The target is a DUF2508 domain-containing protein from Eubacteriales, possibly just one domain of it.

Target sequence: MRRKKDSLYQAKQELLREIEEVKTSLAIAHSNFDNVNDPDLVDSCIYEMTAIQYKYKYLLRRMRQFEGESTPMRSIR

The binder is a nanobody, and it starts as: DVQLVESGGGLVQPGGSLRLSCAASGDTISSYYMGWYRQAPGKQRELVATIWSSGNTKYADSVKGRFTISRDNAKNTVYLQMNSLRPEDTAVYYCNALDFSGPILLGQYWGQGTLVTVSS

This is the structural model for those sequences.
Amino acid sequence: MRRKKDSLYQAKQELLREIEEVKTSLAIAHSNFDNVNDPDLVDSCIYEMTAIQYKYKYLLRRMRQFEGESTPMRSIR
Amino acid sequence: DVQLVESGGGLVQPGGSLRLSCAASGDTISSYYMGWYRQAPGKQRELVATIWSSGNTKYADSVKGRFTISRDNAKNTVYLQMNSLRPEDTAVYYCNALDFSGPILLGQYWGQGTLVTVSS
């Protein structure tokens, strides 16, 4: 239906915004890791990047699922 | 998959030296962040030394001036030169590798560890 397609489009756009926000957060976390001065904080930086990246992977998985609902797509390997 | 194999551990007297090696296989590690960690019995694992792909290094305060991390990209190997060893340096030493594509962590790998014992 037209209303369902408009709703799916808005939800997809919101997901794309979330993905961009997480990518920005990851770039900042990676920069903090590259420039860490206190060796006691190195592991903290690694854990932070890892956590942000799990969220990023989750959002990408949601995007692939979303694309499957909107348009039949070739499998992503 | 990257496999990391540490070697060079052993028994040494206080004040002695050892050189640990971490040989990597499965991928080239020239762009990897590499680190040495250690874990003594009953203690938390702690960072010892790190080397970024840029060549930048960091050291725990407890080893600064005594240990040197280095890498030889032609041999796909990372080293830890340990001088002026003390009994408190006794631990299992682990090699750690982080594979990045820009800010994206593609993988994190650990070796099996090599035992260093510093005792009279």
């Amino acid at each position: 239906m037209r209303r369902k397609k408009d709703s799916l489009y808005q939800a997809k756009q919101e997901l794309l915004r979330e993905i961009e926000e997480v990518k920005t957060s990851l770039a900042i976390a990676h920069s903090n890791f590259d420039n860490v001065n206190d060796p006691d904080l190195v592991d903290s930086c690694i854990y932070e990047m890892t956590a942000i990246q799990y969220k990023y992977k989750y959002l990408l998985r949601r995007m692939r699922q979303f694309e499957g609902e909107s348009t039949p797509m070739r499998s992503i390997r | 998959d990257v496999q990391l194999v540490e070697s060079g551990g052993g028994l040494v007297q206080p004040g002695g030296s050892l050189r640990l090696s971490c040989a990597a296989s499965g991928d080239t590690i020239s762009s990897y962040y590499m680190g040495w960690y250690r874990q003594a019995p009953g203690k938390q694992r702690e960072l010892v030394a790190t080397i970024w792909s840029s060549g930048n290094t960091k050291y725990a305060d407890s080893v600064k001036g005594r240990f040197t991390i280095s890498r030889d990209n032609a041999k796909n190997t990372v080293y830890l030169q340990m001088n002026s060893l003390r009994p408190e340096d006794t631990a299992v030493y682990y090699c750690n590798a982080l594979d990045f594509s820009g800010p994206i962590l593609l993988g994190q790998y650990w070796g099996q560890g090599t035992l260093v014992t510093v005792s009279s």

The site on the target runs from a helical stretch (L26 to N35), through a loop (V36 to D38), into more helix (P39 to Y56). It mixes hydrophobic side chains such as F33, I46 and M49 with the acidic D34 and D43.

Every structure and binding outcome here comes from a model's predictions, not from measurement. Each step makes mutations in the template, the best nanobody so far. Residues are numbered sequentially along each chain, without an antibody numbering scheme.

## Step 1

Q: Binder W52 lies against target F33, D34 and V36, hydrogen-bonding to D34. Binder F100 touches target H30, F33 and M49, and L105 makes a backbone hydrogen bond to target Q53. What do W52G, F100P and L105I do?

A: They are expected to hurt badly, and the model cannot place the nanobody reliably. Removing two large rings probably strips away much of the contact surface.

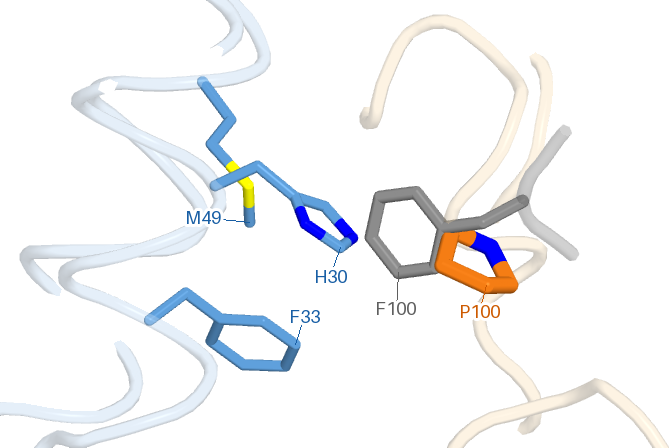
F100P, overlaid on the template's pose near target H30, F33 and M49, with the old side chain gray, the new one orange and target residues blue. Each close-up shows one of several predicted models, with close polar atoms joined by dashes; the discussion ignores those that don't recur across predictions.

## Step 2

Q: Binder Y33 rests on target F33 and I46, and I104 on target Y56. How do Y33I and I104H fare with F100Y, at the ring touching target M49?

A: The predicted effect is strongly negative, with no dependable pose. Two mutations add polar atoms to hydrophobic contacts, which may be costly.

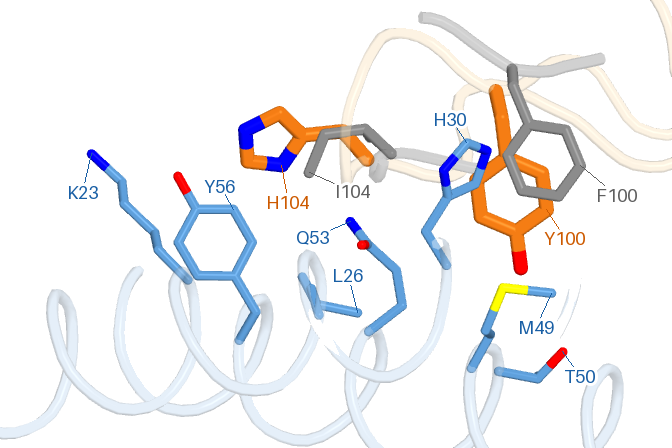
F100Y and I104H near target H30, M49, Q53 and Y56.

## Step 3

Q: Binder L98 touches target I46, F100 touches target F33, and L105 bonds to target Q53. What about L98I, F100W and L105Y?

A: By the model, this variant is far less likely to bind, and its placement is uncertain. Bigger rings and altered branching may spoil the fit of the CDR3 loop.

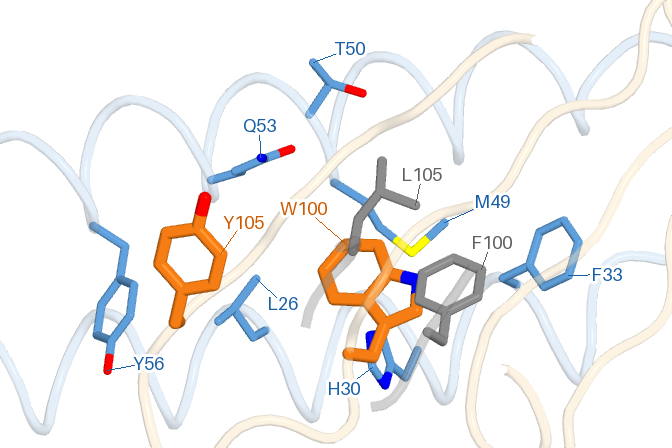
F100W and L105Y near target H30, F33, M49 and Q53.

## Step 4

Q: Binder P103 sits on target L26, A27 and H30, while Y33 and W52 share target F33. What follows from Y33E, W52Q and P103V?

A: The set is predicted to be harmful. No clear pose emerges, but losing both aromatic neighbours of target F33 is a plausible cause.

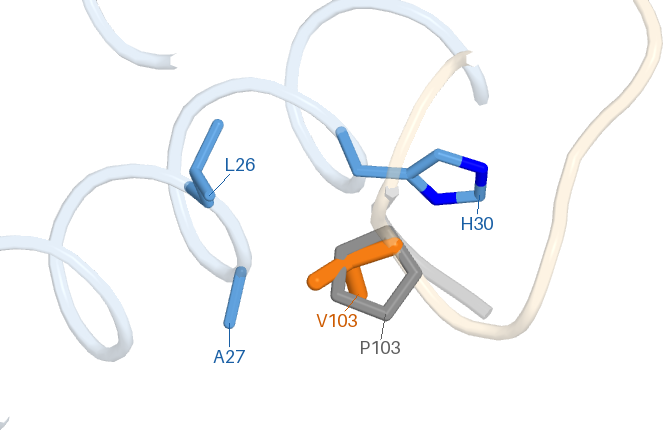
P103V beside target L26, A27 and H30.

## Step 5

Q: Binder Y33 and L98 both meet target I46, and Y59 grazes target P39. What happens with Y33F, Y59F and L98V?

A: These conservative mutations are expected to hurt greatly, leaving no trustworthy pose. Only two hydroxyls and one carbon are lost, so fine details may matter here.

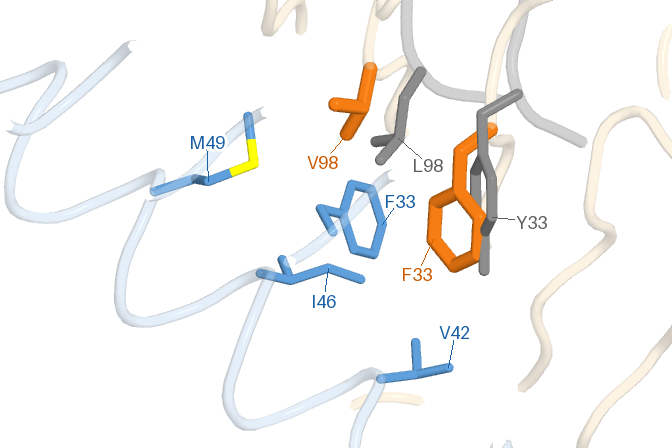
Y33F and L98V near target F33, V42, I46 and M49.

## Step 6

Q: Binder K58 brushes target V36 and N37, P103 touches target L26, and I104 touches target Y56. How does the model view K58R, P103F and I104R?

A: Binding becomes much less likely, and it settles on no pose. Replacing two compact hydrophobic residues with bulkier ones may disturb CDR3.

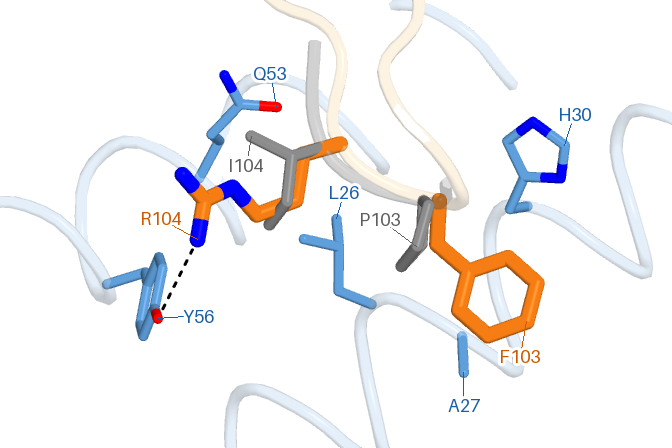
P103F and I104R near target L26, H30 and Y56.

## Step 7

Q: Binder Y32 has no lasting target contact, while W52 meets target D34 and P103 meets target H30. What comes of Y32F, W52G and P103G?

A: The predicted effect is very negative, and the docking is unreliable. Two glycines remove side-chain contacts and probably loosen their loops.

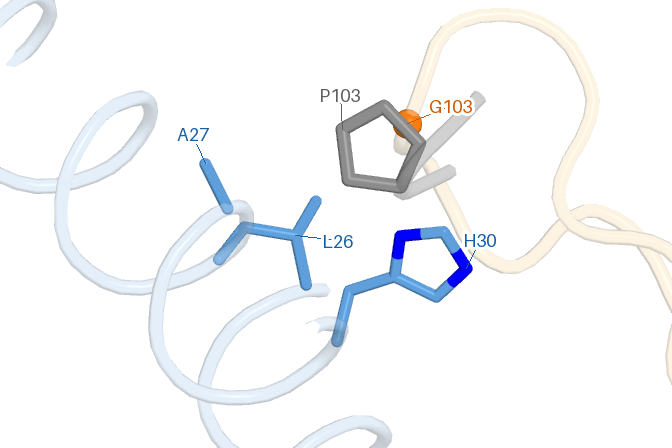
P103G beside target L26, A27 and H30.

## Step 8

Q: Binder W52 bonds to target D34, and the backbones of G102 and L105 bond to target H30 and Q53. What do W52E, G102D and L105I bring?

A: They are predicted to be very harmful, with no firm pose. A glutamate at 52 could repel target D34, though it is not tested alone.

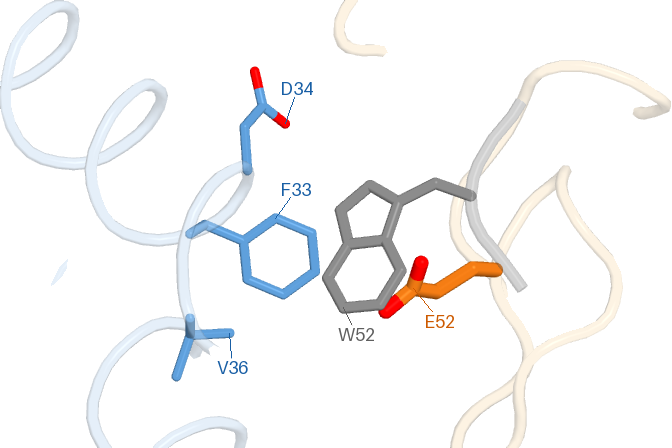
W52E near target F33, D34 and V36.

## Step 9

Q: Binder Y59 skims target P39, L98 touches target I46, and G102 bonds to target H30. How about Y59S, L98F and G102Y?

A: The model rates binding far less likely and offers no convincing pose. Two added rings may crowd CDR3 against the target helices.

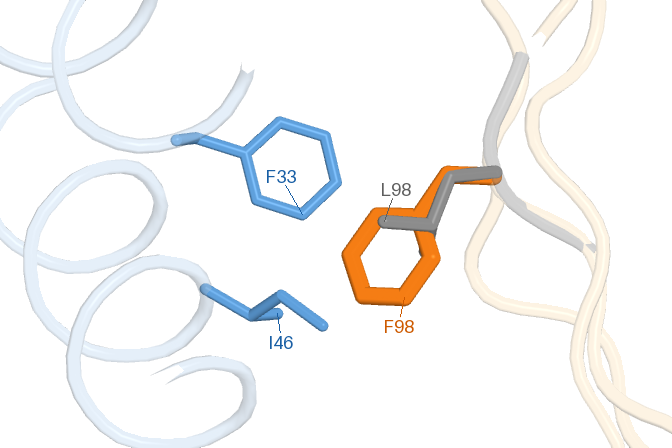
L98F, overlaid on the template's pose, near target F33 and I46.

## Step 10

Q: Binder Y59 lies at the edge of target P39, and F100 and G102 both engage target H30. What is the result of Y59W, F100I and G102R?

A: A large negative effect is predicted, and the position of the nanobody is unresolved. Isoleucine may not cover what the ring did, and arginine needs more room than glycine.

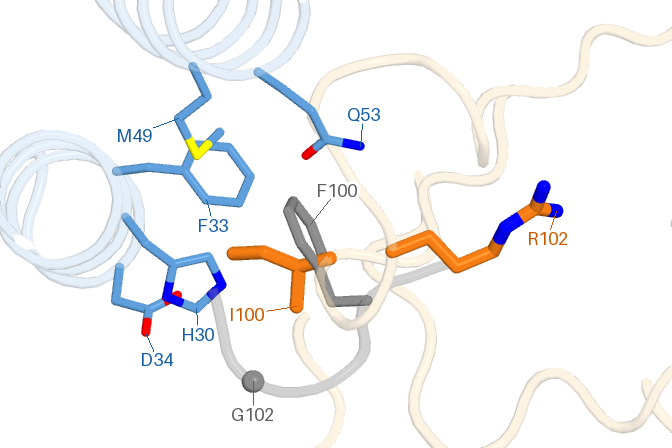
F100I and G102R, overlaid on the template's pose, near target H30, F33 and M49.

## Step 11

Q: Binder W52 contacts target D34, P103 contacts target L26, and Q108 just reaches target I46. Where do W52K, P103G and Q108H lead?

A: They are expected to hurt severely, giving no reliable pose. As in step 7, glycine may cost CDR3 the stiffness and contacts of proline.

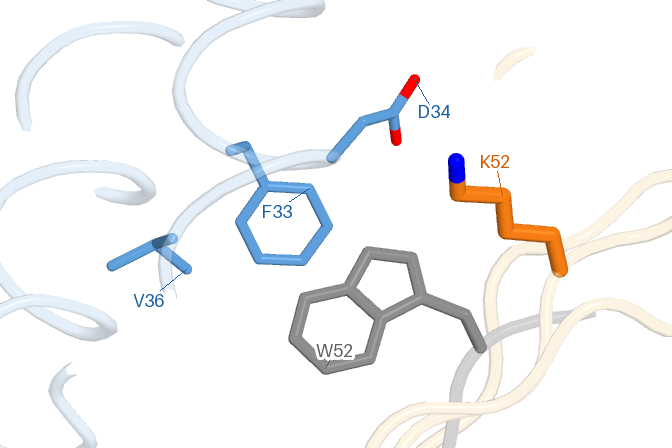
W52K near target F33, D34 and V36.

## Step 12

Q: Binder Y33 and F100 both press on target F33, and Y59 grazes target P39. What do Y33E, Y59I and F100R change?

A: The variant is far less likely to bind, by the model, which cannot dock it with confidence. Charged side chains probably suit the hydrophobic patch of target F33, I46 and M49 poorly.

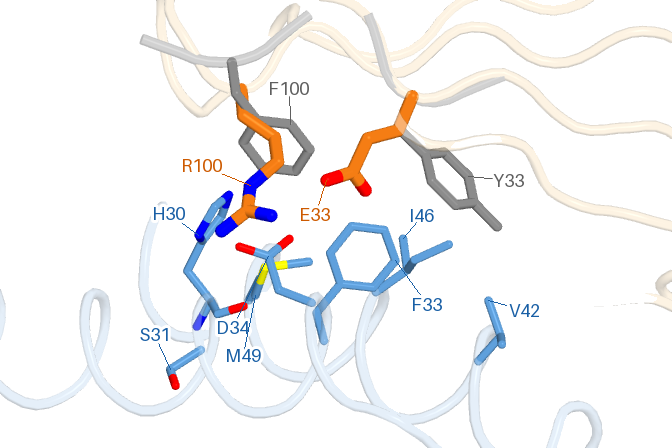
F100R and Y33E, overlaid on the template's pose, near target F33, I46 and M49.

## Step 13

Q: Binder W52, P103 and Q108 still meet target D34, L26 and, faintly, I46. What if W52K and P103G come with Q108N?

A: Again the prediction is strongly negative, with no settled pose. The outcome matches step 11, so suspicion falls on the shared pair, without separating its members.

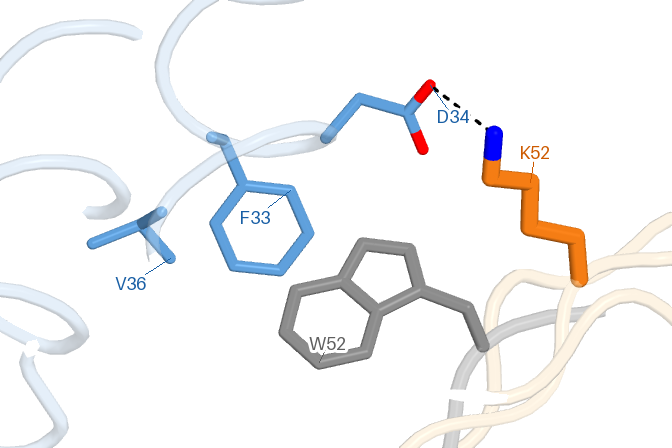
W52K beside target F33, D34 and V36.

## Step 14

Q: Binder W52 covers target F33, D34 and V36, K58 brushes target V36 and N37, and S101 has no regular contact. What do W52K, K58L and S101R do?

A: They are expected to help greatly, and this variant becomes the template. Binder K52 lies against target D34, forming a salt bridge with it and a hydrogen bond to its backbone. L58 settles on target N37 and P39, while R101 finds no stable partner.

Charge pairing and nonpolar cover for the target loop are likely reasons, though no mutation is isolated. W52K also appears in steps 11 and 13, so its company evidently matters.

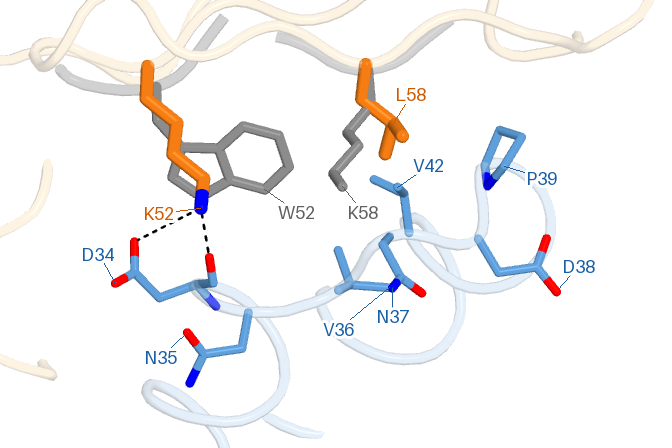
W52K and K58L near target D34, V36, N37 and P39.

## Step 15

Q: Binder S31, M34 and N56 make no persistent target contact. What is the effect of S31G, M34V and N56S?

A: They are predicted to be harmless but no improvement, so the template stays. The new residues also lack steady contacts, which may explain the tolerance. Binder K52 gains a hydrogen bond to the backbone of target V36, without evident benefit.

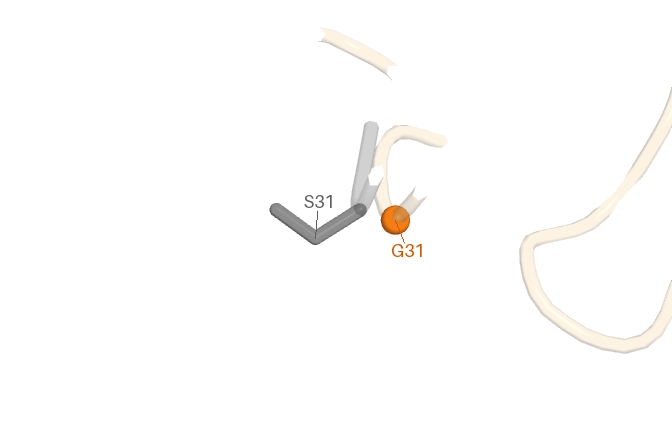
S31G, with no target residue close enough to draw.

## Step 16

Q: Binder L58 touches target N37 and P39, G102 bonds through its backbone to target H30, and P103 touches target L26 and H30. How do L58V, G102F and P103I fare?

A: The predicted effect is negative. Binder V58 keeps both contacts and adds target V42, and K52 bonds to the backbone of target V36. However, F102 loses the hydrogen bond and I103 retains only target L26. Losing these contacts with target H30 probably outweighs the gains.

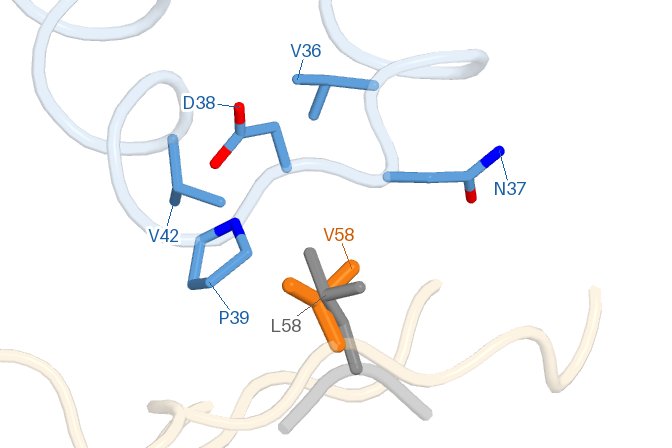
L58V near target V36, N37, P39 and V42.

## Step 17

Q: Binder Y32 and N56 have no consistent target contact, and Q108 only skims target I46. What about Y32K, N56S and Q108D?

A: This set is predicted to be helpful and is carried forward as the template. None of the new residues touches the target steadily, so contacts do not explain the gain. An indirect effect on loop shape or charge is possible.

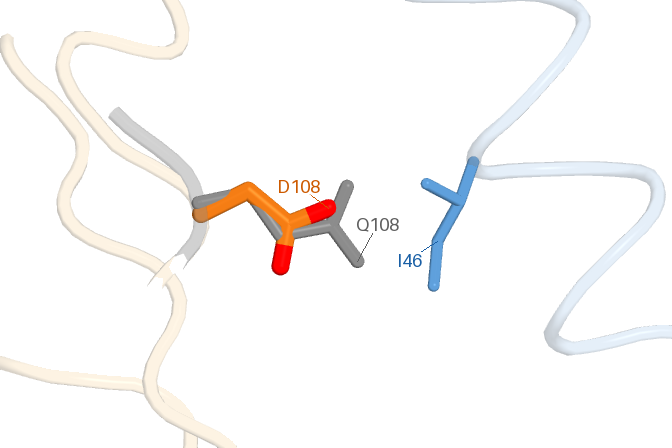
Q108D near target I46.

## Step 18

Q: Binder K52 bonds to the backbone of target D34, L58 now covers target V36, N37 and P39, and P103 touches target L26 and H30. What follows from K52W, L58K and P103V?

A: By the model, binding is far less likely, and the template is kept. Binder W52 touches only target F33, and K58 only target V36, while V103 meets target L26, A27 and H30. Since position 103 keeps its contacts, the losses at target D34, N37 and P39 are the likelier cause.

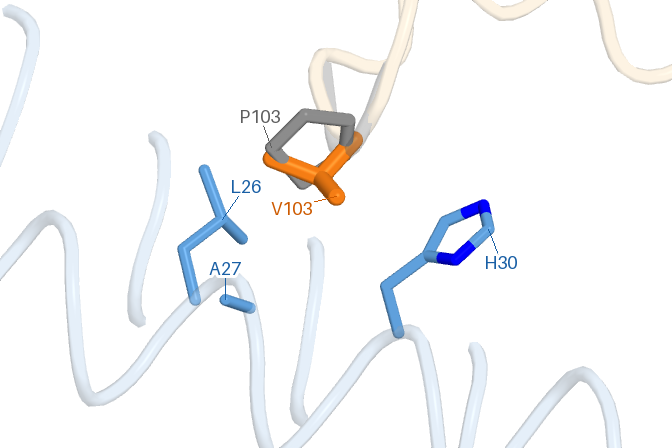
P103V against target L26, A27 and H30.

## Step 19

Q: Binder K52 holds target D34, L58 spans target V36, N37 and P39, and L105 bonds to target Q53. What do K52A, L58K and L105I do?

A: They are expected to hurt considerably, so the template stands. Binder A52 has no steady contact, K58 keeps only target V36, and L98 loses target F33. I105 retains the backbone bond and adds target M49. As in step 18, the weakened hold around the target loop probably dominates.

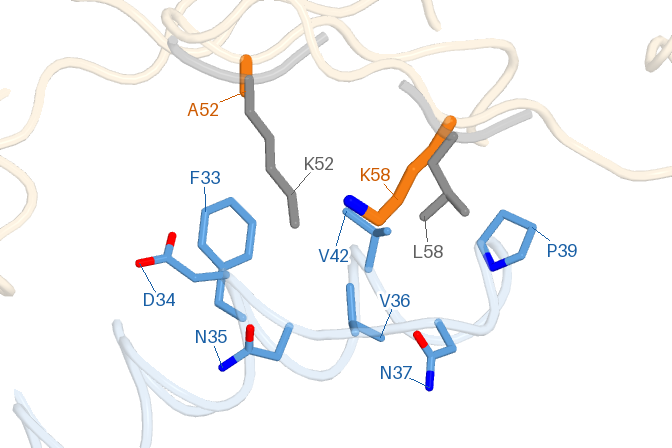
L58K and K52A near target D34, V36, N37 and P39.

## The resulting design

The best design overall comes from step 17 and carries Y32K, W52K, N56S, K58L, S101R and Q108D. It is predicted to be far more likely to bind than the start, with moderate confidence in its interface.

Final sequence: DVQLVESGGGLVQPGGSLRLSCAASGDTISSKYMGWYRQAPGKQRELVATIKSSGSTLYADSVKGRFTISRDNAKNTVYLQMNSLRPEDTAVYYCNALDFRGPILLGDYWGQGTLVTVSS

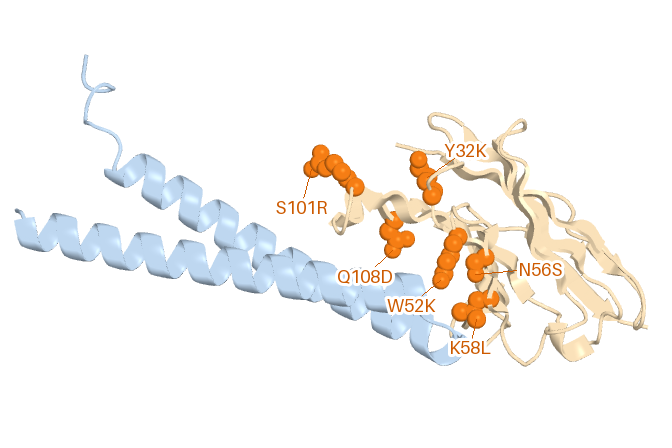
The whole final complex, with the target pale blue, the binder pale orange and side chains that differ from the start as orange spheres.

## What the target wants

The predictions favor hydrophobic cover for target F33, I46 and M49, supplied by binder Y33, L98 and F100, with Y33 also hydrogen-bonding to target D34. They favor lysine at binder 52, beside target D34, together with leucine at 58, over target V36, N37 and P39.

In CDR3, they favor keeping the small G102, P103 on target L26 and H30, I104 on target Y56, and the backbone bond from L105 to target Q53. In the framework, binder Y37 hydrogen-bonds to target D43 and L47 covers target P39 and V42, though neither is ever varied.

The predictions argue against charge on the hydrophobic patch, replacing binder F100, bulk at 102, glycine at 103, and giving up the K52 and L58 pair. Because mutations always come in threes, these preferences are inferred from combinations.